The target is a DUF11 domain-containing protein from an unclassified Novosphingobium.

Target sequence: MLAAALSATKTSRVISDPVNGTTNPKMIPGATIEYCIAVSNAAGSAAATSVAVNDPLPANLTFDAGFGVKTNGSVVSGVCQADGTGVGDFTSNTVTGTIASVAASETKTLVFRASIN

Starting nanobody, numbered sequentially along the chain: QVQLVESGGGSVQAGGSLRLSCAASGNTSSIRISGWFRQGPGKEREGVASILSDPVIIYYTDSVKGRFTISQDNAKNTIYLQMNSLKPEDTAMYFCAGGNGRYLSLLQPESYAYWGRGTQVTVSS

Folding the sequences together gives this model.
């Protein structure tokens, strides 16, 4: 029986901060951080469908509702893209979303932003 | 090490529900992935549901999507499998599993180092 073989990583990058703007921004209070959860499926595996992701938000962060939660995005040259057309949610202080399909050898992403309190 | 003990199995008529529990003890902080597997008579063990701990990523085998729900209670070191709309095909010994390796593949038994003894689920038509 062929099955999906999924693995995941979570990464982040600083988008801006109140002192430096977007130029070499630092992780200081008021900074905006973009988080990326990347889900990969191994070569030769069955496609995975309806992959559920839940990511509770730490107390020191405030969710960016204007950016929202974007699912089914891509990774290009190792860089997580905020290009997903799927829509996740933020409820009960938790980022949630479903990645619709991850084919063999494919990586799909869930991306959201938060600010440092 | 880690010990896993399943409970909640039993006999039920088709369409019914059961909730399986898996209590973990020992060095439970090392568990990064947990899952449920099942083995029917004369069949190979197959993955049913897996949950990765950080971020929380949940995946189900196709035959149970929409009917089964895996969840965890970290305060009790317990994972659960809520099994609804049960079918005779769901009849199997159900095993709880846990893993702690660097590469963690959902629904792949190779990712799981710790296994319970199993609990029987029987669904009559």
């Amino acid at each position: 029986m062929l099955a999906a073989a999924l693995s995941a990583t979570k990464t982040s990058r600083v988008i801006s901060d109140p002192v430096n703007g977007t130029t070499n921004p630092k992780m200081i209070p008021g900074a905006t951080i973009e988080y990326c959860i990347a889900v990969s499926n191994a070569a030769g595996s069955a496609a995975a469908t309806s992959v559920a992701v839940n990511d509770p938000l730490p107390a020191n962060l405030t969710f960016d509702a204007g950016f929202g939660v974007k699912t089914n995005g891509s990774v290009v040259s190792g860089v997580c893209q905020a290009d997903g057309t799927g829509v996740g949610d933020f409820t009960s202080n938790t980022v949630t979303g479903t990645i619709a399909s991850v084919a063999a050898s494919e990586t799909k992403t869930l991306v959201f932003r938060a600010s440092i309190n | 090490q880690v010990q896993l003990v399943e409970s909640g199995g039993g006999s039920v008529q088709a369409g019914g529900s059961l909730r399986l529990s898996c209590a973990a003890s020992g060095n439970t902080s090392s568990i990064r992935i947990s899952g449920w597997f099942r083995q029917g008579p004369g069949k190979e063990r197959e993955g049913v549901a897996s949950i990765l701990s950080d971020p929380v990523i949940i995946y189900y085998t196709d035959s149970v999507k929409g009917r089964f729900t895996i969840s965890q209670d970290n305060a009790k070191n317990t994972i659960y499998l809520q099994m609804n709309s049960l079918k005779p095909e769901d009849t199997a010994m159900y095993f709880c599993a846990g893993g702690n390796g660097r590469y963690l593949s959902l629904l792949q038994p190779e990712s799981y180092a710790y296994w319970g003894r199993g609990t029987q689920v029987t669904v009559s038509s």

All structures and binding effects here come from computation rather than experiment.

## Step 1: Positions 57 and 107

Problem: What happens when the binder receives I57->V in CDR2 and L107->N in CDR3?

Solution: The modelled interface improves, and both substitutions enter the parent sequence, the best design so far. I57 rested against target V53, whereas the smaller valine grazes a hydrophobic patch of target A8, V39, V51, A52 and V53. N107 reaches target A3, where leucine had no lasting contact.

Binder L52 and Y103 now meet target A8 and A5, respectively, and binder L104 forms a backbone hydrogen bond with target L6. Binder Y59 and Q108 lose hydrogen bonds to the target backbone. This step cannot separate the two substitutions' contributions.

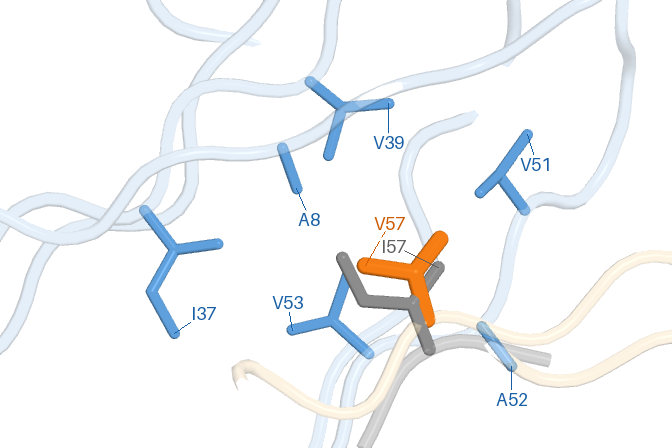
I57->V, with the old side chain gray, the new one orange, and target residues including A8, V39, V51 and V53 blue. Here and below, any dashes link polar atoms that lie close in one sampled model; some don't hold up in repeat predictions, and the text doesn't count them.

## Step 2: Position 105

Problem: How does S105->M, in CDR3, affect the binder?

Solution: Predicted binding is essentially unchanged, so serine stays. Serine brushes target A3 and A4, while methionine lies against target A5. That small nonpolar contact apparently offers no net advantage.

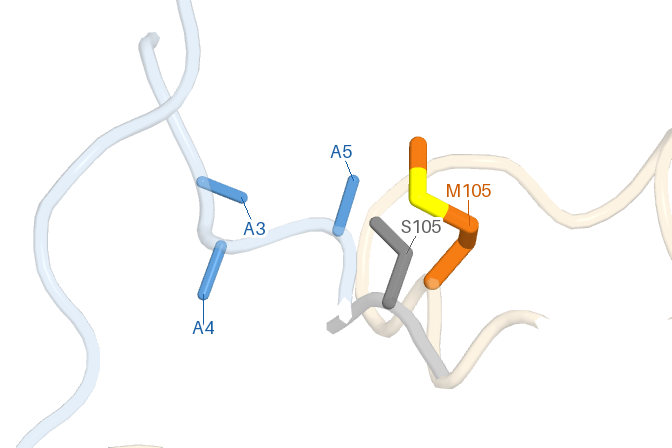
S105->M beside target A3, A4 and A5.

## Step 3: Position 104

Problem: Does it matter if CDR3 swaps one isomer for another, L104->I?

Solution: The substitution is predicted to strengthen binding and is carried forward. Both residues touch target L6 and share a backbone hydrogen bond with it. The difference appears next door, where binder S105 gains a hydrogen bond to the backbone of target A4. Isoleucine branches closer to the main chain and may settle the loop differently.

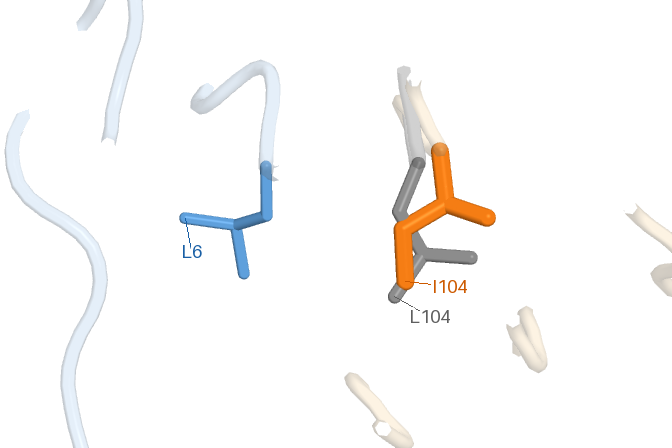
L104->I beside target L6.

## Step 4: Position 57

Problem: What does V57->I, restoring the original CDR2 residue, do now?

Solution: The modelled interface deteriorates sharply, and valine stays. Isoleucine presses against target A8 and V53, which valine only skims. However, binder L52 loses target A8, and binder S105 loses its bond to target A4. The extra carbon may crowd the patch and displace other contacts.

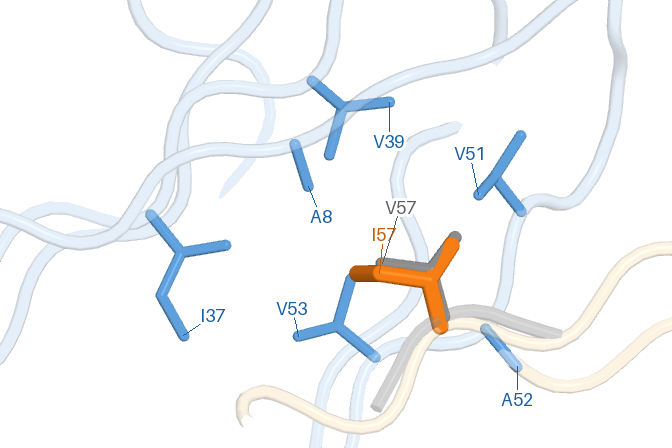
V57->I among target A8, V39, V51 and V53.

## Step 5: Position 104

Problem: How does an aromatic ring fare in CDR3, through I104->F?

Solution: The predicted effect is neutral, and the parent keeps isoleucine. Phenylalanine preserves the backbone bond and side-chain contact with target L6 and extends to target S7, while binder P55 loses target A8. There seems to be room for a ring, with gain and loss perhaps cancelling.

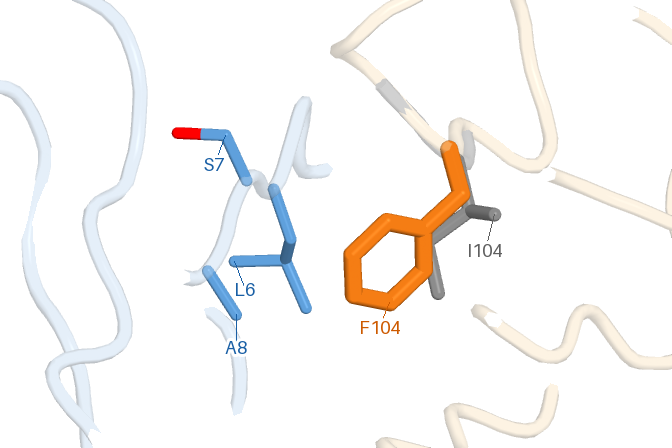
I104->F beside target L6, S7 and A8.

## Step 6: Position 105

Problem: What follows from S105->W, which puts the largest side chain into CDR3?

Solution: This is predicted to impair binding severely and is discarded. Tryptophan touches target A5, as serine now does, but gives up the hydrogen bond to target A4. Binder L52 also loses target A8. Methionine was tolerated before that bond appeared, so the cost could reflect the lost bond, the rigid bulk, or both.

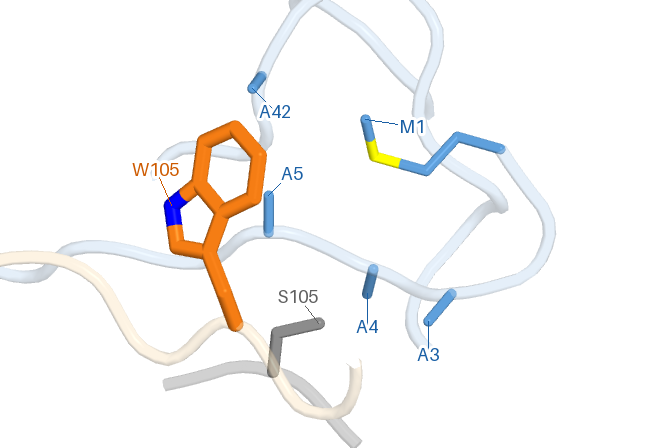
S105->W near target A3, A4 and A5.

## Step 7: Positions 55 and 105

Problem: What is the result of combining P55->V in CDR2 with S105->D in CDR3?

Solution: The predicted effect is strongly negative, and neither is kept. In the parent, binder P55 sits against target A8, T9 and I37, while binder S105 engages target A4 and A5. The variant cannot be placed reliably on the target, so its contacts are unknown, and the pair alone cannot show which substitution is responsible.

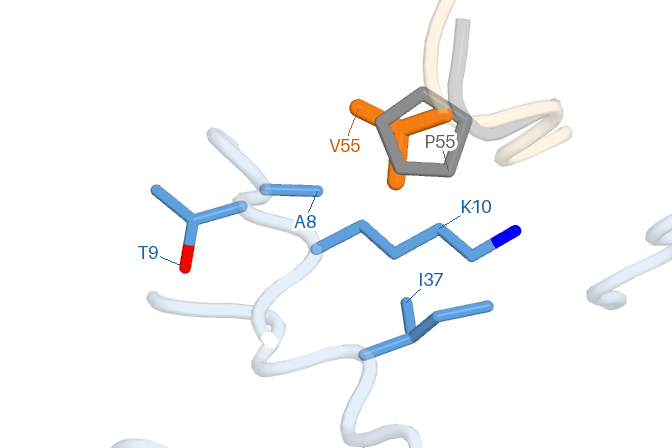
P55->V near target A8, T9, K10 and I37.

## Step 8: Position 55

Problem: What does P55->V do on its own?

Solution: The modelled interaction gets much weaker, so proline remains. Again no dependable binding arrangement emerges. Valine alone is enough to cause this, which leaves the effect of S105->D unresolved. Both side chains are nonpolar, but proline's ring also restrains the backbone, and it may shape CDR2 to fit target A8, T9 and I37.

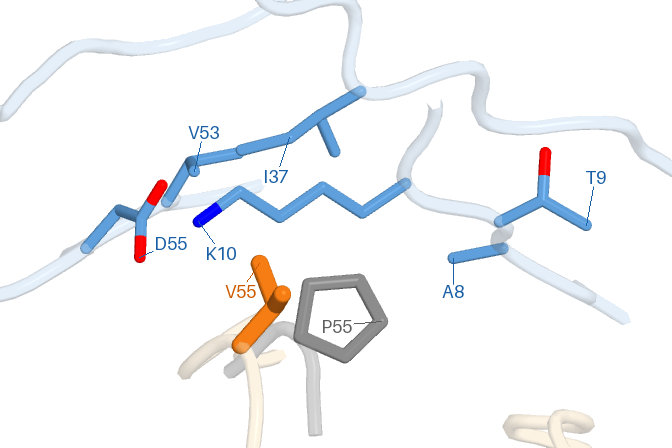
P55->V alone, with target A8, T9, I37 and D55 among the residues drawn.

## Step 9: Position 58

Problem: How does CDR2 respond to I58->F?

Solution: The substitution is predicted to weaken binding and is dropped. Phenylalanine retains isoleucine's backbone hydrogen bond with target A52 and adds contact with target A52 and N54. These contacts do not explain the decline, though a rigid ring may fit awkwardly along this strand.

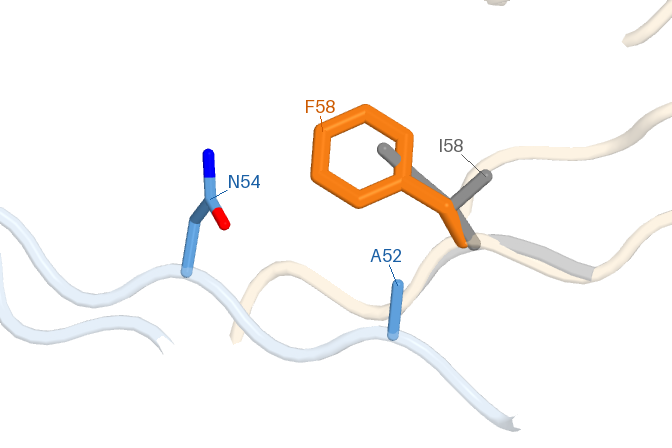
I58->F beside target A52 and N54.

## Step 10: Position 105

Problem: What happens when S105->G removes a CDR3 side chain altogether?

Solution: The modelled interface deteriorates, and serine is retained. Glycine only brushes target A4 and L6, losing serine's hydrogen bond to A4 and its contact with A5. Binder L52 and P55 both lose target A8. Without the hydroxyl, and with a more flexible backbone, the loop is probably less well anchored.

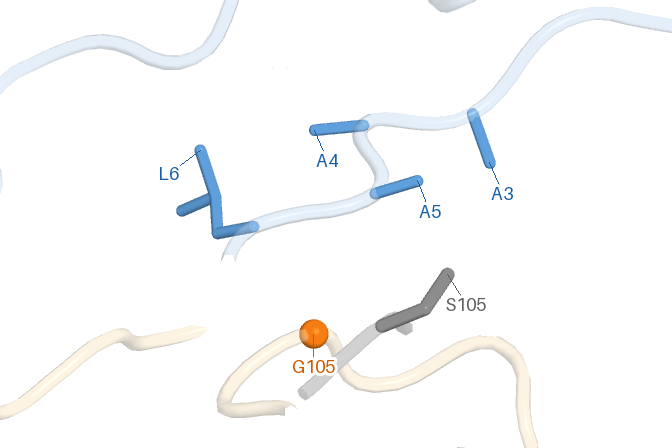
S105->G near target A3, A4, A5 and L6.

## Step 11: Position 57

Problem: What is the effect of V57->H in CDR2?

Solution: It is predicted to weaken binding greatly and is not adopted. The variant has no trustworthy placement on the target. Histidine is larger and more polar than valine, a likely mismatch for the hydrophobic patch around target A8, V39, V51 and V53.

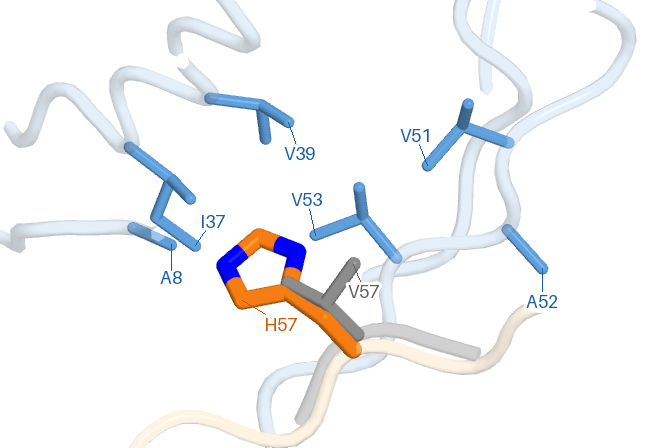
V57->H laid onto the earlier design's pose, among target A8, V39, V51 and V53.

## Step 12: Position 104

Problem: How does shortening a CDR3 side chain by I104->V turn out?

Solution: The predicted effect is strongly negative, so isoleucine stays. Valine keeps the backbone bond with target L6 but loses the side-chain contact, and binder S105 loses its bond to target A4. Valine branches just as isoleucine does, and phenylalanine was tolerated, so sufficient size seems to matter here.

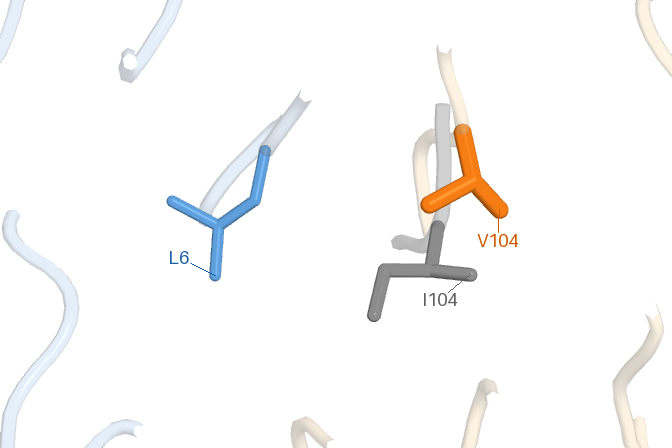
I104->V beside target L6.

## Step 13: Positions 55 and 102

Problem: What comes of pairing P55->T in CDR2 with R102->F in CDR3?

Solution: The modelled interaction gets weaker, and both are set aside. Threonine keeps proline's contacts with target A8 and T9 but trades target I37 for K10. Phenylalanine, like arginine, only skims target L6 and S7.

Binder V56, V57 and I58 gain contact with target D55, A8 and A52, respectively. Meanwhile, binder I104 loses side-chain contact with target L6, and binder S105 its bond to target A4. CDR2 may be gaining at CDR3's expense, but neither substitution can be singled out.

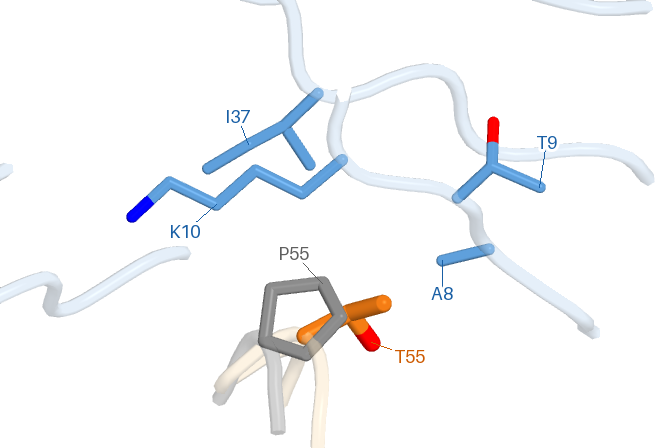
P55->T near target A8, T9, K10 and I37.

## Step 14: Position 103

Problem: What does replacing a CDR3 ring with a branched chain, Y103->I, do?

Solution: It is predicted to improve binding and joins the parent sequence. Tyrosine spans target A5, L6 and S7, while isoleucine touches only A5. The contacts do not account for the gain, although a compact nonpolar group may suit the small alanine and the loop's shape.

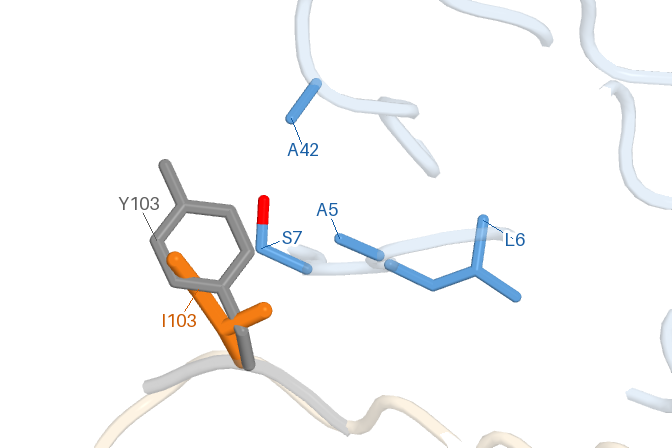
Y103->I near target A5, L6 and S7.

## Step 15: Position 104

Problem: With I103 in place, what happens on restoring the neighboring leucine, I104->L?

Solution: The modelled interface deteriorates, and isoleucine is kept. Leucine maintains the backbone bond with target L6 but not the side-chain contact. Binder P55 loses target A8, and binder S105 loses target A5. As in step 3, the isomers differ, suggesting that shape matters as well as size.

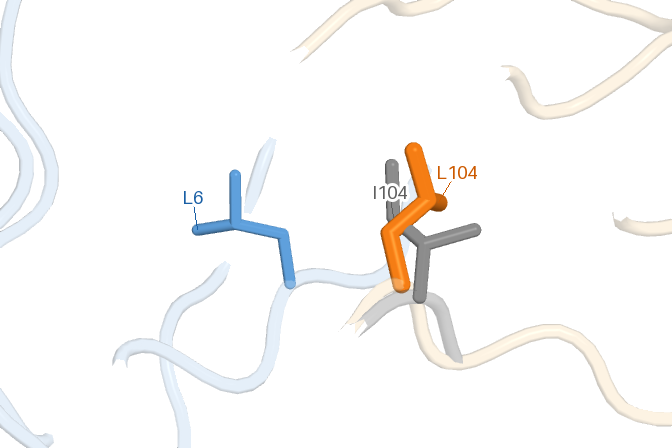
I104->L beside target L6.

## Step 16: Positions 57 and 102

Problem: How does the binder fare with V57->Y in CDR2 and R102->Y in CDR3?

Solution: The pair is predicted to impair binding severely, and neither is carried forward. In the parent, binder V57 lightly meets the hydrophobic patch, and binder R102 grazes target L6 and S7. The variant's position on the target is too uncertain to assign contacts. Crowding at 57 would fit steps 4 and 11, but the second tyrosine may contribute.

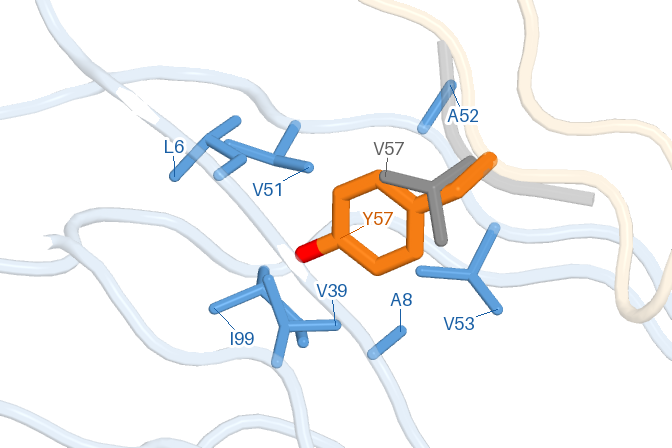
V57->Y laid onto the earlier design's pose, near target A8, V39, V51 and V53.

## Step 17: Position 58

Problem: What does an unbranched side chain do in CDR2, through I58->M?

Solution: The modelled interaction gets stronger, and methionine is adopted. It preserves the backbone bond with target A52 and adds contact along target A52, V53 and N54. Its flexibility may let it follow the strand better than phenylalanine did.

Binder P55 gains contact with target T9, and binder Y59 regains its hydrogen bond to the backbone of target T49. Binder D54 no longer lies close to target D55, probably easing repulsion between their negative charges. These changes apparently outweigh the packing lost between binder L52 and target A8, and between binder I104 and target L6.

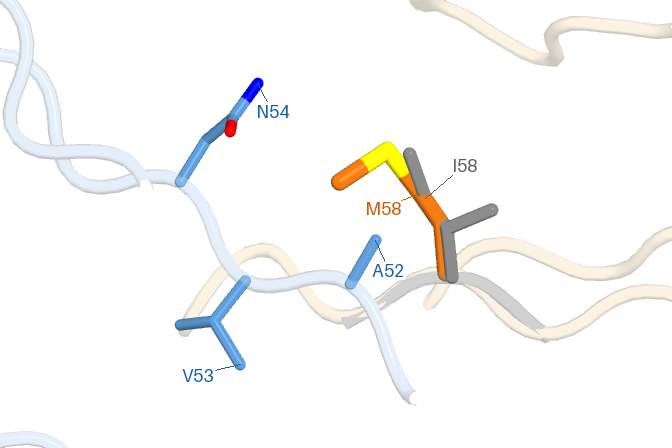
I58->M along target A52, V53 and N54.

## The resulting design

The best design overall carries I57->V, I58->M, Y103->I, L104->I and L107->N. It is predicted to bind far better than the starting nanobody, and its interface is modelled with confidence.

Final sequence: QVQLVESGGGSVQAGGSLRLSCAASGNTSSIRISGWFRQGPGKEREGVASILSDPVVMYYTDSVKGRFTISQDNAKNTIYLQMNSLKPEDTAMYFCAGGNGRIISLNQPESYAYWGRGTQVTVSS

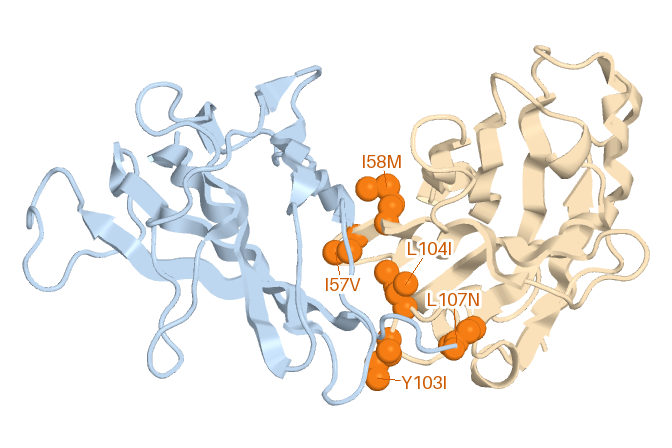
The whole final complex, with the target pale blue, the binder pale orange, and side chains that differ from the start as orange spheres.

## What this target wants

The predictions favor a binder that pairs its backbone with two target strands: binder V56 and M58 bond to target N54 and A52, and binder I104 to target L6. Binder Y59 supports this by covering target A4, L6, A48 and V51, and both it and framework K65 hydrogen-bond to target T49. Positions 56, 59 and 65 were never varied.

In the binder's CDR2, the predictions favor proline at 55, small nonpolar valine at 57, and flexible methionine at 58. In CDR3, they favor isoleucine at 103 and 104, with phenylalanine tolerated at 104, and small polar serine at 105. Binder N107 ends up touching target A3 and bonding to the backbone of target M1, though it was never tested alone.

The models argue against replacing the binder's proline at 55, enlarging 57, or placing phenylalanine at 58, valine or leucine at 104, or tryptophan or glycine at 105. On this target, added contact alone is a poor guide to predicted binding, so judge each side chain by its fit and by what happens to the rest of the interface.